# Antibody Fv design against a Gammaproteobacteria phosphoenolpyruvate protein kinase

Target sequence: MNHYLKRWQYLEIACRPQVWRRAIKTALLVGTLLMLINQGDLLMRMQLDRKTVLKIILTYLVPYLVSTTSSVAAIVEHERLAD

Starting Fv, numbered sequentially along each chain: VH: QVQLQQSGADLVRPGASVKLSCTASGFTITDHYTHWVKQRPEQGLEWIGRIDAKDGETKYAPKFQDKATLTADTSSNTAYLQLSSLTSEDTAVYYCGRLTYHSSWGQGTTLTVSS VL: DIVMTQSQKLMSTSVGDRVSITCKASQIVEVFVAWYQQKPGQSPKPLIYLASFRHTGVPDRFTGSGSGTDFTLTINNVQSDDLADYFCLQYYELPYTFGAGTKLELK

The two are predicted to dock like this:
Amino acid sequence: MNHYLKRWQYLEIACRPQVWRRAIKTALLVGTLLMLINQGDLLMRMQLDRKTVLKIILTYLVPYLVSTTSSVAAIVEHERLAD
Amino acid sequence: QVQLQQSGADLVRPGASVKLSCTASGFTITDHYTHWVKQRPEQGLEWIGRIDAKDGETKYAPKFQDKATLTADTSSNTAYLQLSSLTSEDTAVYYCGRLTYHSSWGQGTTLTVSS
Amino acid sequence: DIVMTQSQKLMSTSVGDRVSITCKASQIVEVFVAWYQQKPGQSPKPLIYLASFRHTGVPDRFTGSGSGTDFTLTINNVQSDDLADYFCLQYYELPYTFGAGTKLELK
């Protein structure tokens, strides 16, 4: 059920410290590891063009968003099960 | 309009048992947990347990594990709290209801255990 | 069991004041805290769920905040109708537990 809470409440939960702190930690850990695996050779050769920079940004952004959506879903599910 | 109507005040002797009722209207008790809460004078609130009327699954606080029995009758949309081996410590107001997102509480049943 | 501690049993205030009622959990309960208002002879009235969301019909002057172990119910512009007992509840894990309550009265 995608709409147990109102849409603005999902966004509010996403902005809670518990959620965004975990998302930042996940993004830094997962994003850095993936960036080094995927773009490490380009960093060593100092070949950072616009496309590579965009890929690095997405490499951090995606795990941030995955962590955020997972944490919000878990909080909402806990509320439903307590209901 | 959501409402939980609880049974009336009761006066019972120590050692007896009592069965308190909680009849819901405006919602079906199989759609939510029914929680029971004890409140003694000058005391806070104590969570007794909850029942899922759909399958009869219950959870109890450890303090009430051997004192309370929760049941439900889906045909009458009514939940029950049975208290056994009553003592003066069981003198309290007992509430039924839903707690969190859909929070709604009954009016409370005053139970007095006296010799 | 998780203990919810409301350190202030009694708070005196004046109409129009801002009052903050605190509740501290003995363990991390994340955001799973609710707040209730109870007046003498009445059942508890729900105020807040998920630490900060107001129940329907609760005035905007009631705000909830906190996560983890420290939670606050703030009443802005206190009205005479707000004089009551206030309880927190954790529902992070069973058994659910309430704070002992904070009574709000006029000076």
């Amino acid at each position: 059920m995608n709409h147990y809470l109102k849409r603005w409440q999902y966004l509010e939960i996403a902005c809670r410290p518990q959620v965004w702190r975990r998302a930042i930690k996940t993004a830094l850990l997962v994003g850095t590891l993936l960036m080094l695996i995927n773009q490490g050779d380009l960093l060593m050769r100092m070949q950072l063009d616009r496309k590579t920079v965009l890929k690095i940004i997405l490499t951090y952004l995606v795990p941030y968003l995955v962590s955020t959506t997972s944490s919000v879903a878990a909080i909402v599910e806990h509320e439903r099960l307590a209901d | 309009q959501v409402q939980l109507q609880q049974s009336g005040a009761d006066l019972v002797r120590p050692g007896a048992s009592v069965k308190l009722s909680c009849t819901a209207s405006g919602f079906t008790i199989t759609d939510h947990y029914t929680h029971w809460v004890k409140q003694r004078p000058e005391q806070g609130l104590e969570w007794i347990g909850r029942i899922d009327a759909k399958d009869g699954e219950t959870k109890y606080a450890p303090k009430f594990q051997d004192k309370a029995t929760l049941t439900a009758d889906t045909s009458s949309n009514t939940a029950y709290l049975q208290l056994s081996s009553l003592t003066s410590e069981d003198t309290a107001v007992y509430y039924c209801g839903r707690l969190t997102y859909h929070s709604s509480w009954g009016q409370g049943t005053t139970l007095t255990v006296s010799s | 069991d998780i203990v919810m501690t409301q350190s202030q049993k009694l708070m005196s205030t004046s109409v129009g004041d801002r009052v903050s009622i605190t509740c501290k959990a003995s363990q991390i309960v994340e955001v799973f805290v609710a707040w209730y208002q109870q007046k003498p002879g009445q059942s508890p009235k729900p105020l807040i769920y998920l630490a900060s969301f107001r129940h329907t019909g609760v005035p905007d002057r009631f705000t909830g905040s906190g996560s983890g172990t420290d939670f606050t119910l703030t009443i802005n512009n206190v009205q005479s109708d707000d004089l009551a007992d206030y309880f927190c509840l954790q529902y992070y894990e069973l058994p659910y537990t309430f704070g002992a309550g904070t009574k709000l009265e006029l000076k």

All structures here are modeled, and every effect on binding is a prediction drawn from them.

## 1. Heavy-chain Y101I

Heavy-chain Y101, in CDR-H3, lies against target Y4, L5 and E79, and hydrogen-bonds to the Y4 backbone. Its own backbone bonds to E79. With isoleucine here, the design ranks higher and becomes the reference.

I101 keeps the backbone bond and touches target Y4, E79 and D83. Heavy-chain H32 gains a hydrogen bond to D83, and heavy-chain Y33 reaches A82. Removing the ring may let the heavy chain settle around the target's C-terminal end.

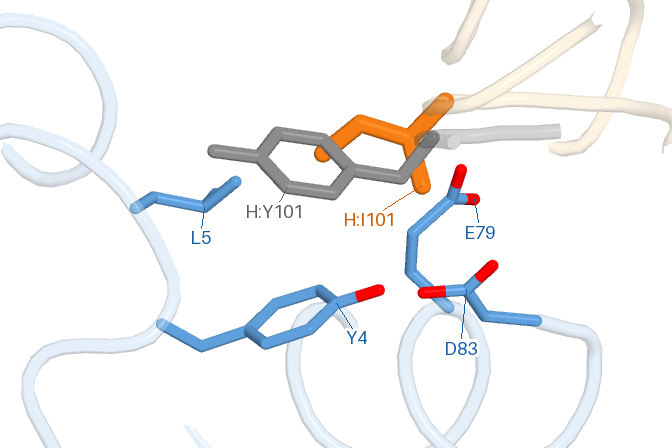
Heavy-chain Y101I with target Y4, L5, E79 and D83, showing the old side chain in gray, the new one in orange and the target's residues in blue. Each close-up shows one of several predicted models, with close polar atoms joined by dashes; the text follows the consensus of the predictions, so the two can differ.

## 2. Light-chain Y92F

Light-chain Y92, in CDR-L3, hydrogen-bonds to target H78 through its backbone. Predicted binding is essentially unchanged with phenylalanine, and the reference stays.

F92 makes the same bond, so the hydroxyl appears dispensable.

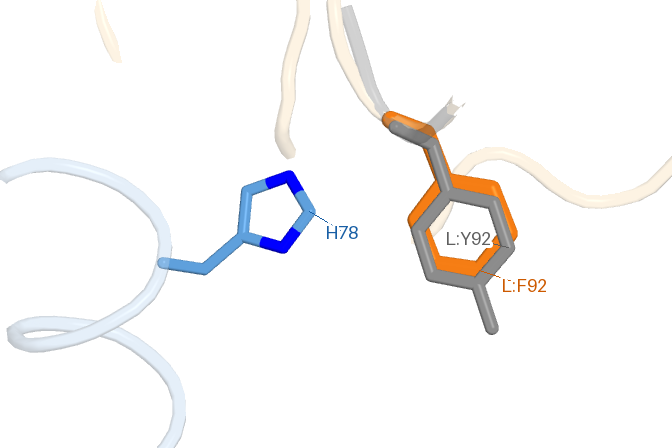
Light-chain Y92F beside target H78.

## 3. Heavy-chain Y33K

In CDR-H1, heavy-chain Y33 touches target A82 and D83 and shares a backbone-to-backbone hydrogen bond with D83. Lysine is predicted to strengthen binding, and the edit is carried forward.

K33 keeps the D83 contacts and bonds to the target L81 backbone. Heavy-chain H35 and R50 gain bonds to the backbones of target A82 and L81, respectively, and light-chain Y96 meets A82. Losing the bulky ring probably lets these neighbors close in.

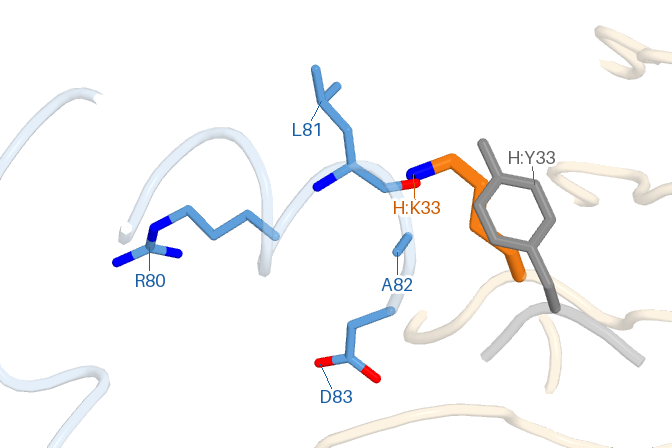
Heavy-chain Y33K with target R80, L81, A82 and D83.

## 4. Heavy-chain T100K, light-chain E30N and F53H

Heavy-chain T100 (CDR-H3) hydrogen-bonds to target E79, and light-chain E30 (CDR-L1) to Q18. Light-chain F53 (CDR-L2) rests against target W8, Q9, E12 and I13. Together, the three edits rank far lower and are discarded.

The Fv can no longer be placed reliably on the target. Lysine may be too long for the threonine's space, and histidine is less hydrophobic than phenylalanine, but no edit can be singled out.

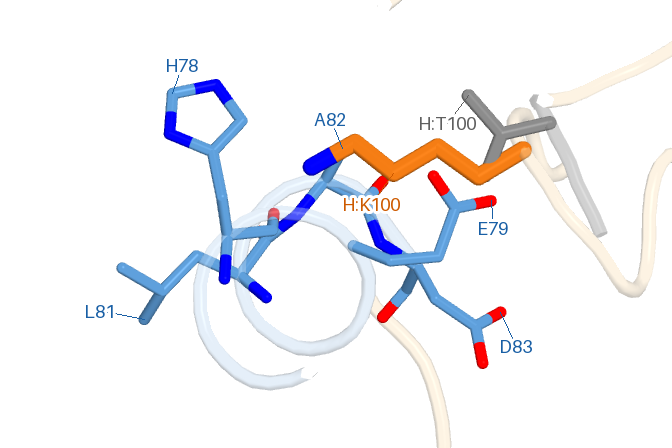
Heavy-chain T100K, laid onto the earlier design's pose, with target H78, E79, L81, A82 and D83.

## 5. Light-chain Y49I

Light-chain Y49 is a framework residue that hydrogen-bonds to target Q9. Isoleucine reduces predicted binding, so the tyrosine stays.

I49 only grazes target E79, and heavy-chain I101 loses its packing against that residue. A short aliphatic side chain probably cannot span the gap to the target.

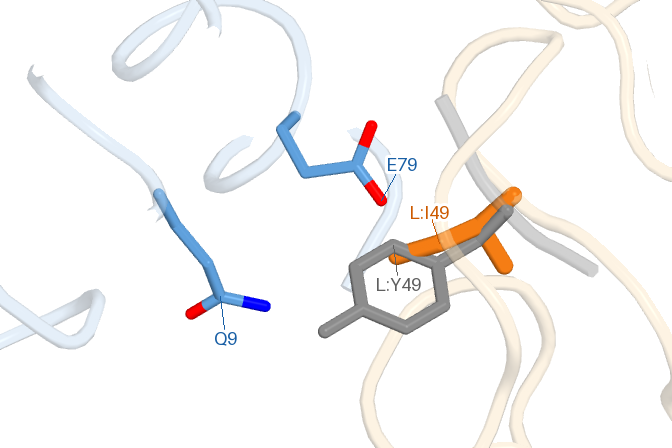
Light-chain Y49I with target Q9 and E79.

## 6. Heavy-chain I101F, light-chain S52D and Y91W

Heavy-chain I101 touches target Y4, E79 and D83, while light-chain S52 (CDR-L2) hydrogen-bonds to R16. Light-chain Y91 (CDR-L3) bonds to target H78 through its backbone and to E79 through its hydroxyl, and lies against E79 and A82. The combination is far inferior by the score and is dropped.

Light-chain D52 forms a salt bridge with target R16, but light-chain W91 lacks the bond to E79, and heavy-chain F101 loses Y4 and D83. Larger rings may crowd the space around E79, though their effects cannot be separated.

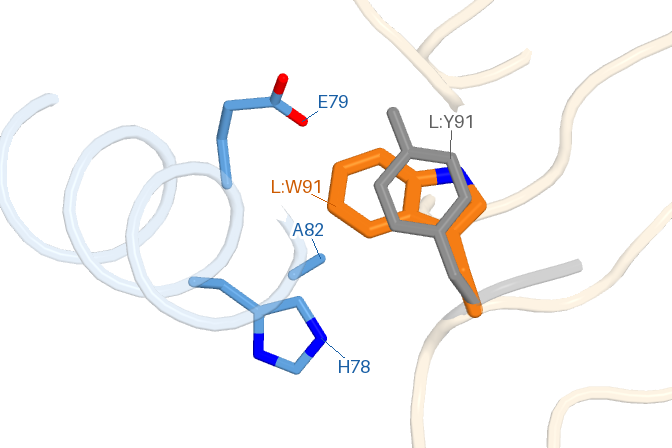
Light-chain Y91W with target H78, E79 and A82.

## 7. Heavy-chain T100V and I101K, light-chain L50K

All three original residues meet target E79: heavy-chain T100 by a hydrogen bond, heavy-chain I101 by packing and a backbone bond, and light-chain L50 (CDR-L2) by packing. The L50 backbone also bonds to target R16. These edits are predicted to weaken binding greatly, and none is kept.

Modeling yields no trustworthy arrangement of the complex. Valine lacks threonine's hydroxyl, and light-chain K50 would bring positive charge near target R16. Either could contribute.

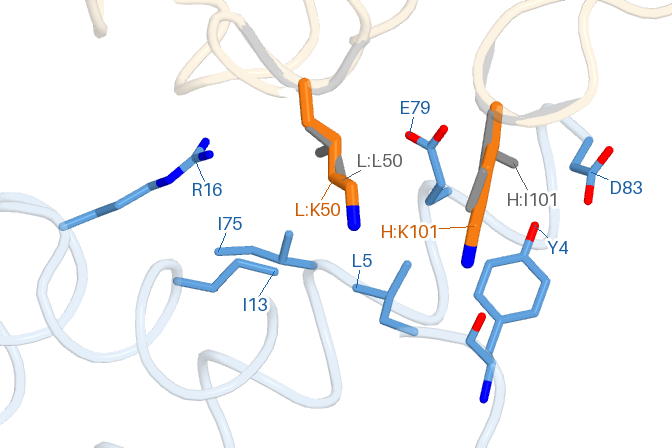
Light-chain L50K and heavy-chain I101K, laid onto the earlier design's pose, with target Y4, L5, I13, R16, I75, E79 and D83.

## 8. Heavy-chain K33F and T100P, light-chain Y92D

Heavy-chain K33 holds target L81 and D83, heavy-chain T100 bonds to E79, and the light-chain Y92 backbone bonds to H78. The variant ranks far below the reference and is set aside.

Its position on the target is uncertain. The edits restore a ring at heavy-chain 33, remove the T100 hydroxyl and add an acid near an acidic stretch of the target. Every variant so far that replaces T100 ranks far lower, but always with other edits present.

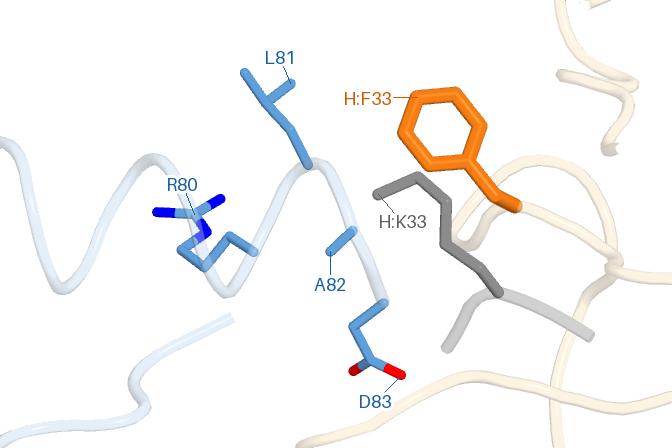
Heavy-chain K33F with target R80, L81, A82 and D83.

## 9. Heavy-chain R50K

Heavy-chain R50, in CDR-H2, hydrogen-bonds to the target L81 backbone. Lysine ranks about level with it, and the reference is retained.

K50 supplies the same bond, while heavy-chain K33 switches from the L81 backbone to that of target R80. Either basic side chain seems able to serve as the donor.

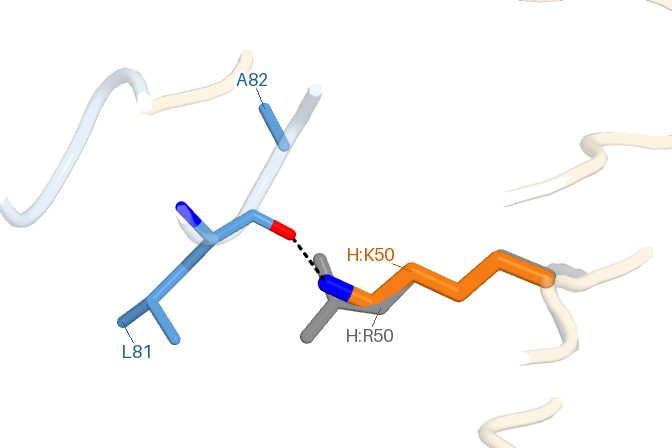
Heavy-chain R50K with target L81 and A82.

## 10. Light-chain Y91D

Light-chain Y91 links target H78, E79 and A82. Aspartate is predicted to weaken binding and is not adopted.

D91 gives up those contacts and puts a negative charge near target E79. Heavy-chain T100 and I101 lose their hydrogen bonds to E79, and heavy-chain K33 its backbone bond with D83. Repulsion and the missing ring likely unsettle this network.

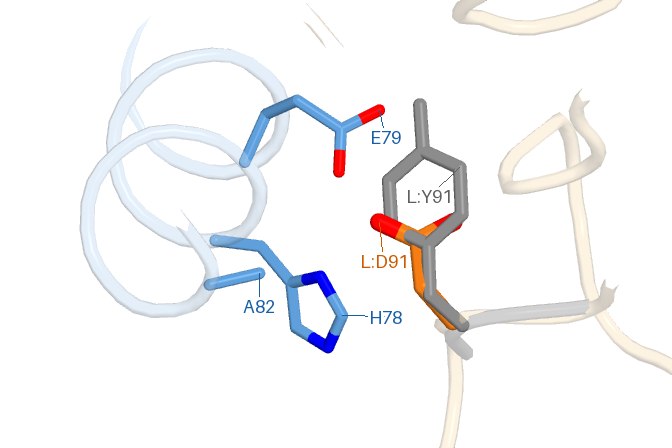
Light-chain Y91D with target H78, E79 and A82.

## 11. Light-chain L50D

Light-chain L50 touches target E79, and its backbone bonds to R16. With aspartate, predicted binding is sharply reduced, so leucine remains.

D50 forms a salt bridge with target R16 but also sits close to the like-charged E79, which again loses its hydrogen bonds to heavy-chain T100 and I101. Disturbing E79 apparently costs more than the salt bridge returns.

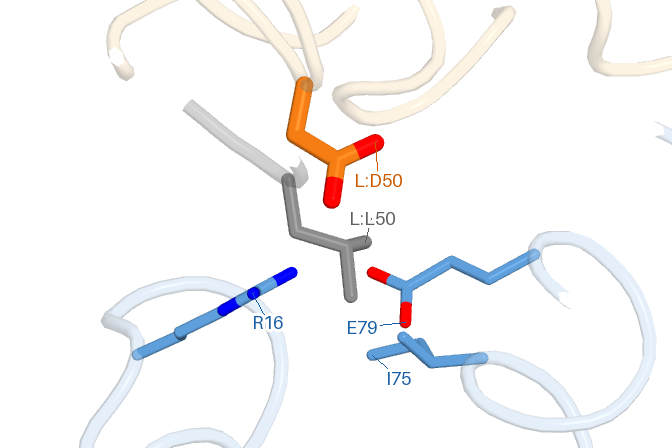
Light-chain L50D with target R16, I75 and E79.

## 12. Light-chain S52T

Light-chain S52 hydrogen-bonds to target R16. Threonine makes no real difference to the ranking and is not kept.

T52 bonds to both target E12 and R16, which suggests that extra hydrogen bonding here is worth little.

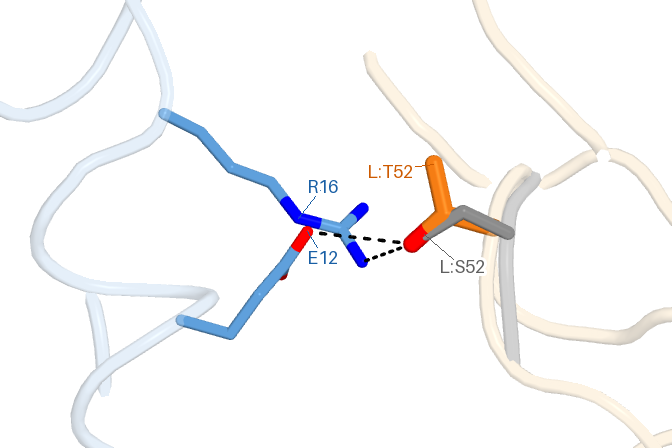
Light-chain S52T with target E12 and R16.

## 13. Heavy-chain K33V

Heavy-chain K33 bonds to the target L81 backbone through its amine, and holds D83 by packing and a backbone bond. Valine leaves predicted binding about the same, and the reference stands.

V33 keeps only the D83 contacts, and light-chain Y96 loses target A82. The gain in round 3 therefore probably owes more to removing tyrosine than to adding charge.

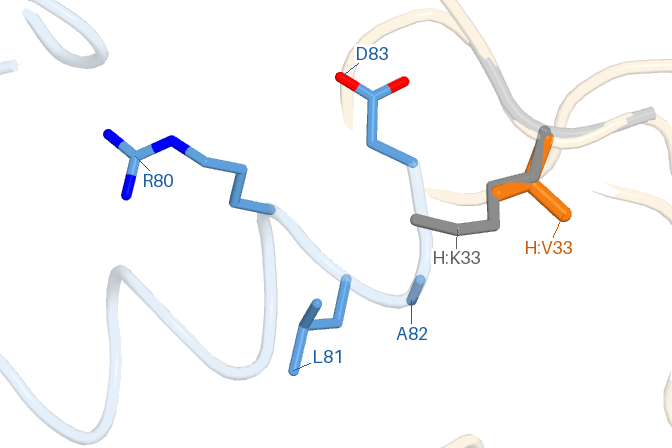
Heavy-chain K33V with target R80, L81, A82 and D83.

## 14. Heavy-chain I101R

Heavy-chain I101 lies against target Y4, E79 and D83, with its backbone bonded to E79. Arginine is comparable by the score, so isoleucine stays.

R101 keeps the backbone bond, touches target Y4 and L5, and bonds to the Y4 backbone, much as the starting tyrosine does. Contacts alone thus do not explain why tyrosine fares worse, although its rigid ring may be harder to accommodate.

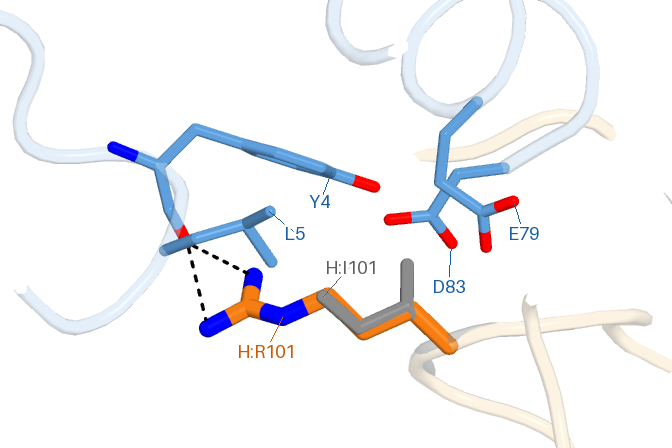
Heavy-chain I101R with target Y4, L5, E79 and D83.

## 15. Heavy-chain R50I

The side chain of heavy-chain R50 donates a hydrogen bond to the target L81 backbone. Predicted binding holds steady with isoleucine, and the reference does not change.

I50 only brushes target L81 and A82, so that bond appears optional.

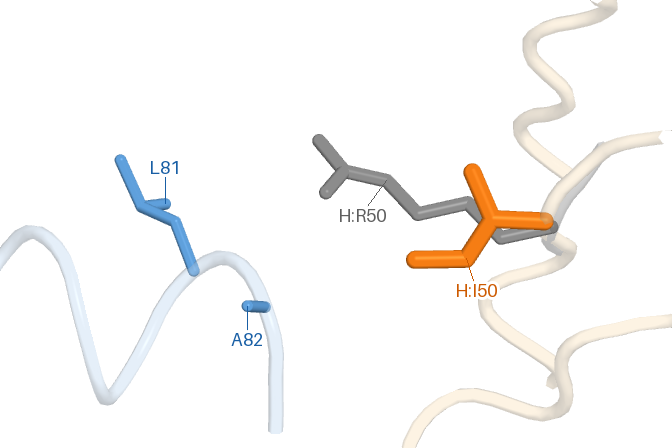
Heavy-chain R50I with target L81 and A82.

## 16. Heavy-chain R50K, light-chain Y49W and S52A

Heavy-chain R50 bonds to the target L81 backbone, light-chain Y49 to Q9, and light-chain S52 to R16. The set is superior by the score and becomes the reference.

Heavy-chain K50 keeps the L81 bond. Light-chain W49 spreads across target L5, Q9 and E79, light-chain A52 makes little contact, and light-chain L50 now packs against I13 and R16. Broader packing plausibly outweighs the lost hydrogen bonds. R50K is neutral alone, which points toward the light-chain edits without separating them.

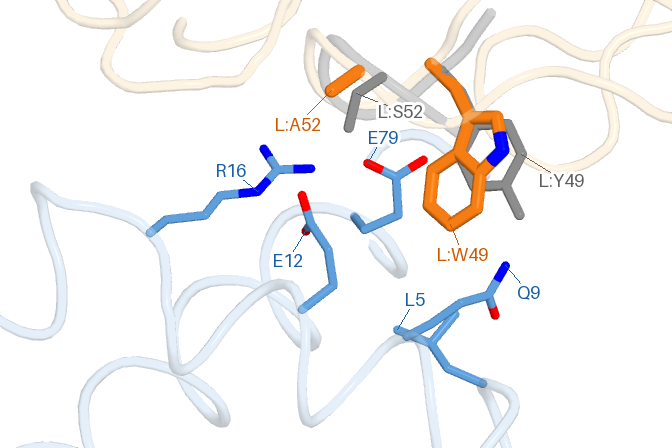
Light-chain Y49W and S52A with target L5, Q9, E12, R16 and E79.

## 17. Light-chain L50V

Light-chain L50 now nestles among target I13, R16 and I75, with its backbone bonded to R16. Valine ranks lower and is not taken up.

V50 keeps that bond but trades the packing for contact with target E79, and heavy-chain I101 loses its hold on E79. Valine is probably too short to fill leucine's space.

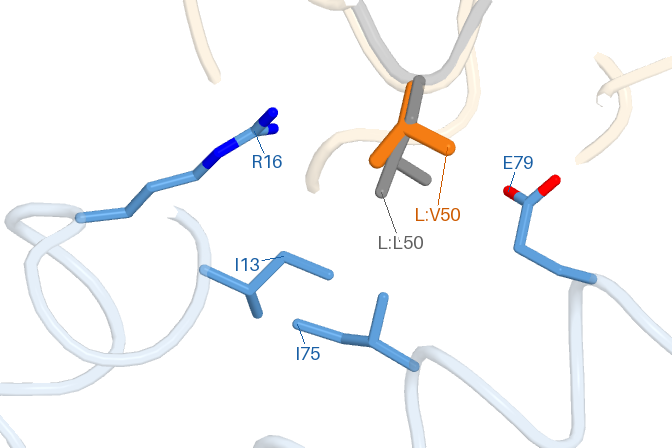
Light-chain L50V with target I13, R16, I75 and E79.

## Best design and what the predictions favor

The best design comes from round 16 and carries heavy-chain Y33K, R50K and Y101I with light-chain Y49W and S52A. It ranks far higher than the start, and its interface is modeled with confidence.

Final Fv: VH: QVQLQQSGADLVRPGASVKLSCTASGFTITDHKTHWVKQRPEQGLEWIGKIDAKDGETKYAPKFQDKATLTADTSSNTAYLQLSSLTSEDTAVYYCGRLTIHSSWGQGTTLTVSS VL: DIVMTQSQKLMSTSVGDRVSITCKASQIVEVFVAWYQQKPGQSPKPLIWLAAFRHTGVPDRFTGSGSGTDFTLTINNVQSDDLADYFCLQYYELPYTFGAGTKLELK

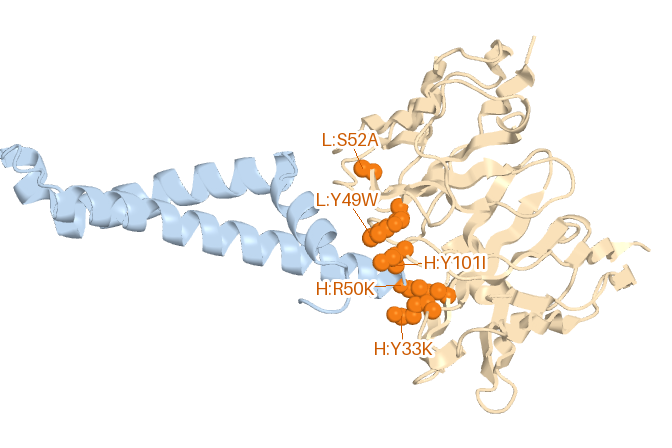
The whole final complex, with the target in pale blue, the Fv in pale orange and the side chains that differ from the start as orange spheres.

The predictions favor an intact network around target E79, with hydrogen bonds from the hydroxyls of heavy-chain T100 and light-chain Y91 and from the heavy-chain 101 backbone. Isoleucine and arginine both suit position 101. Nearby, light-chain F32 and the CDR-L3 backbone hold target H78.

Target R80 to D83 is held largely through its backbone, with heavy-chain H32 and H102 also bonding to D83. A non-aromatic residue such as lysine or valine is favored at heavy-chain 33, while heavy-chain 50 is tolerant.

The target surface spanning L5 to R16, together with I75, appears to want broad packing: a large aromatic at light-chain 49, leucine at 50 and the retained phenylalanine at 53. Light-chain 52 can be small and needs no hydrogen bond.

The predictions argue against acids at light-chain 50 or 91, even when a salt bridge with target R16 forms, and against shorter side chains at light-chain 49 or 50. Replacing heavy-chain T100 also looks risky, though it is never tested alone.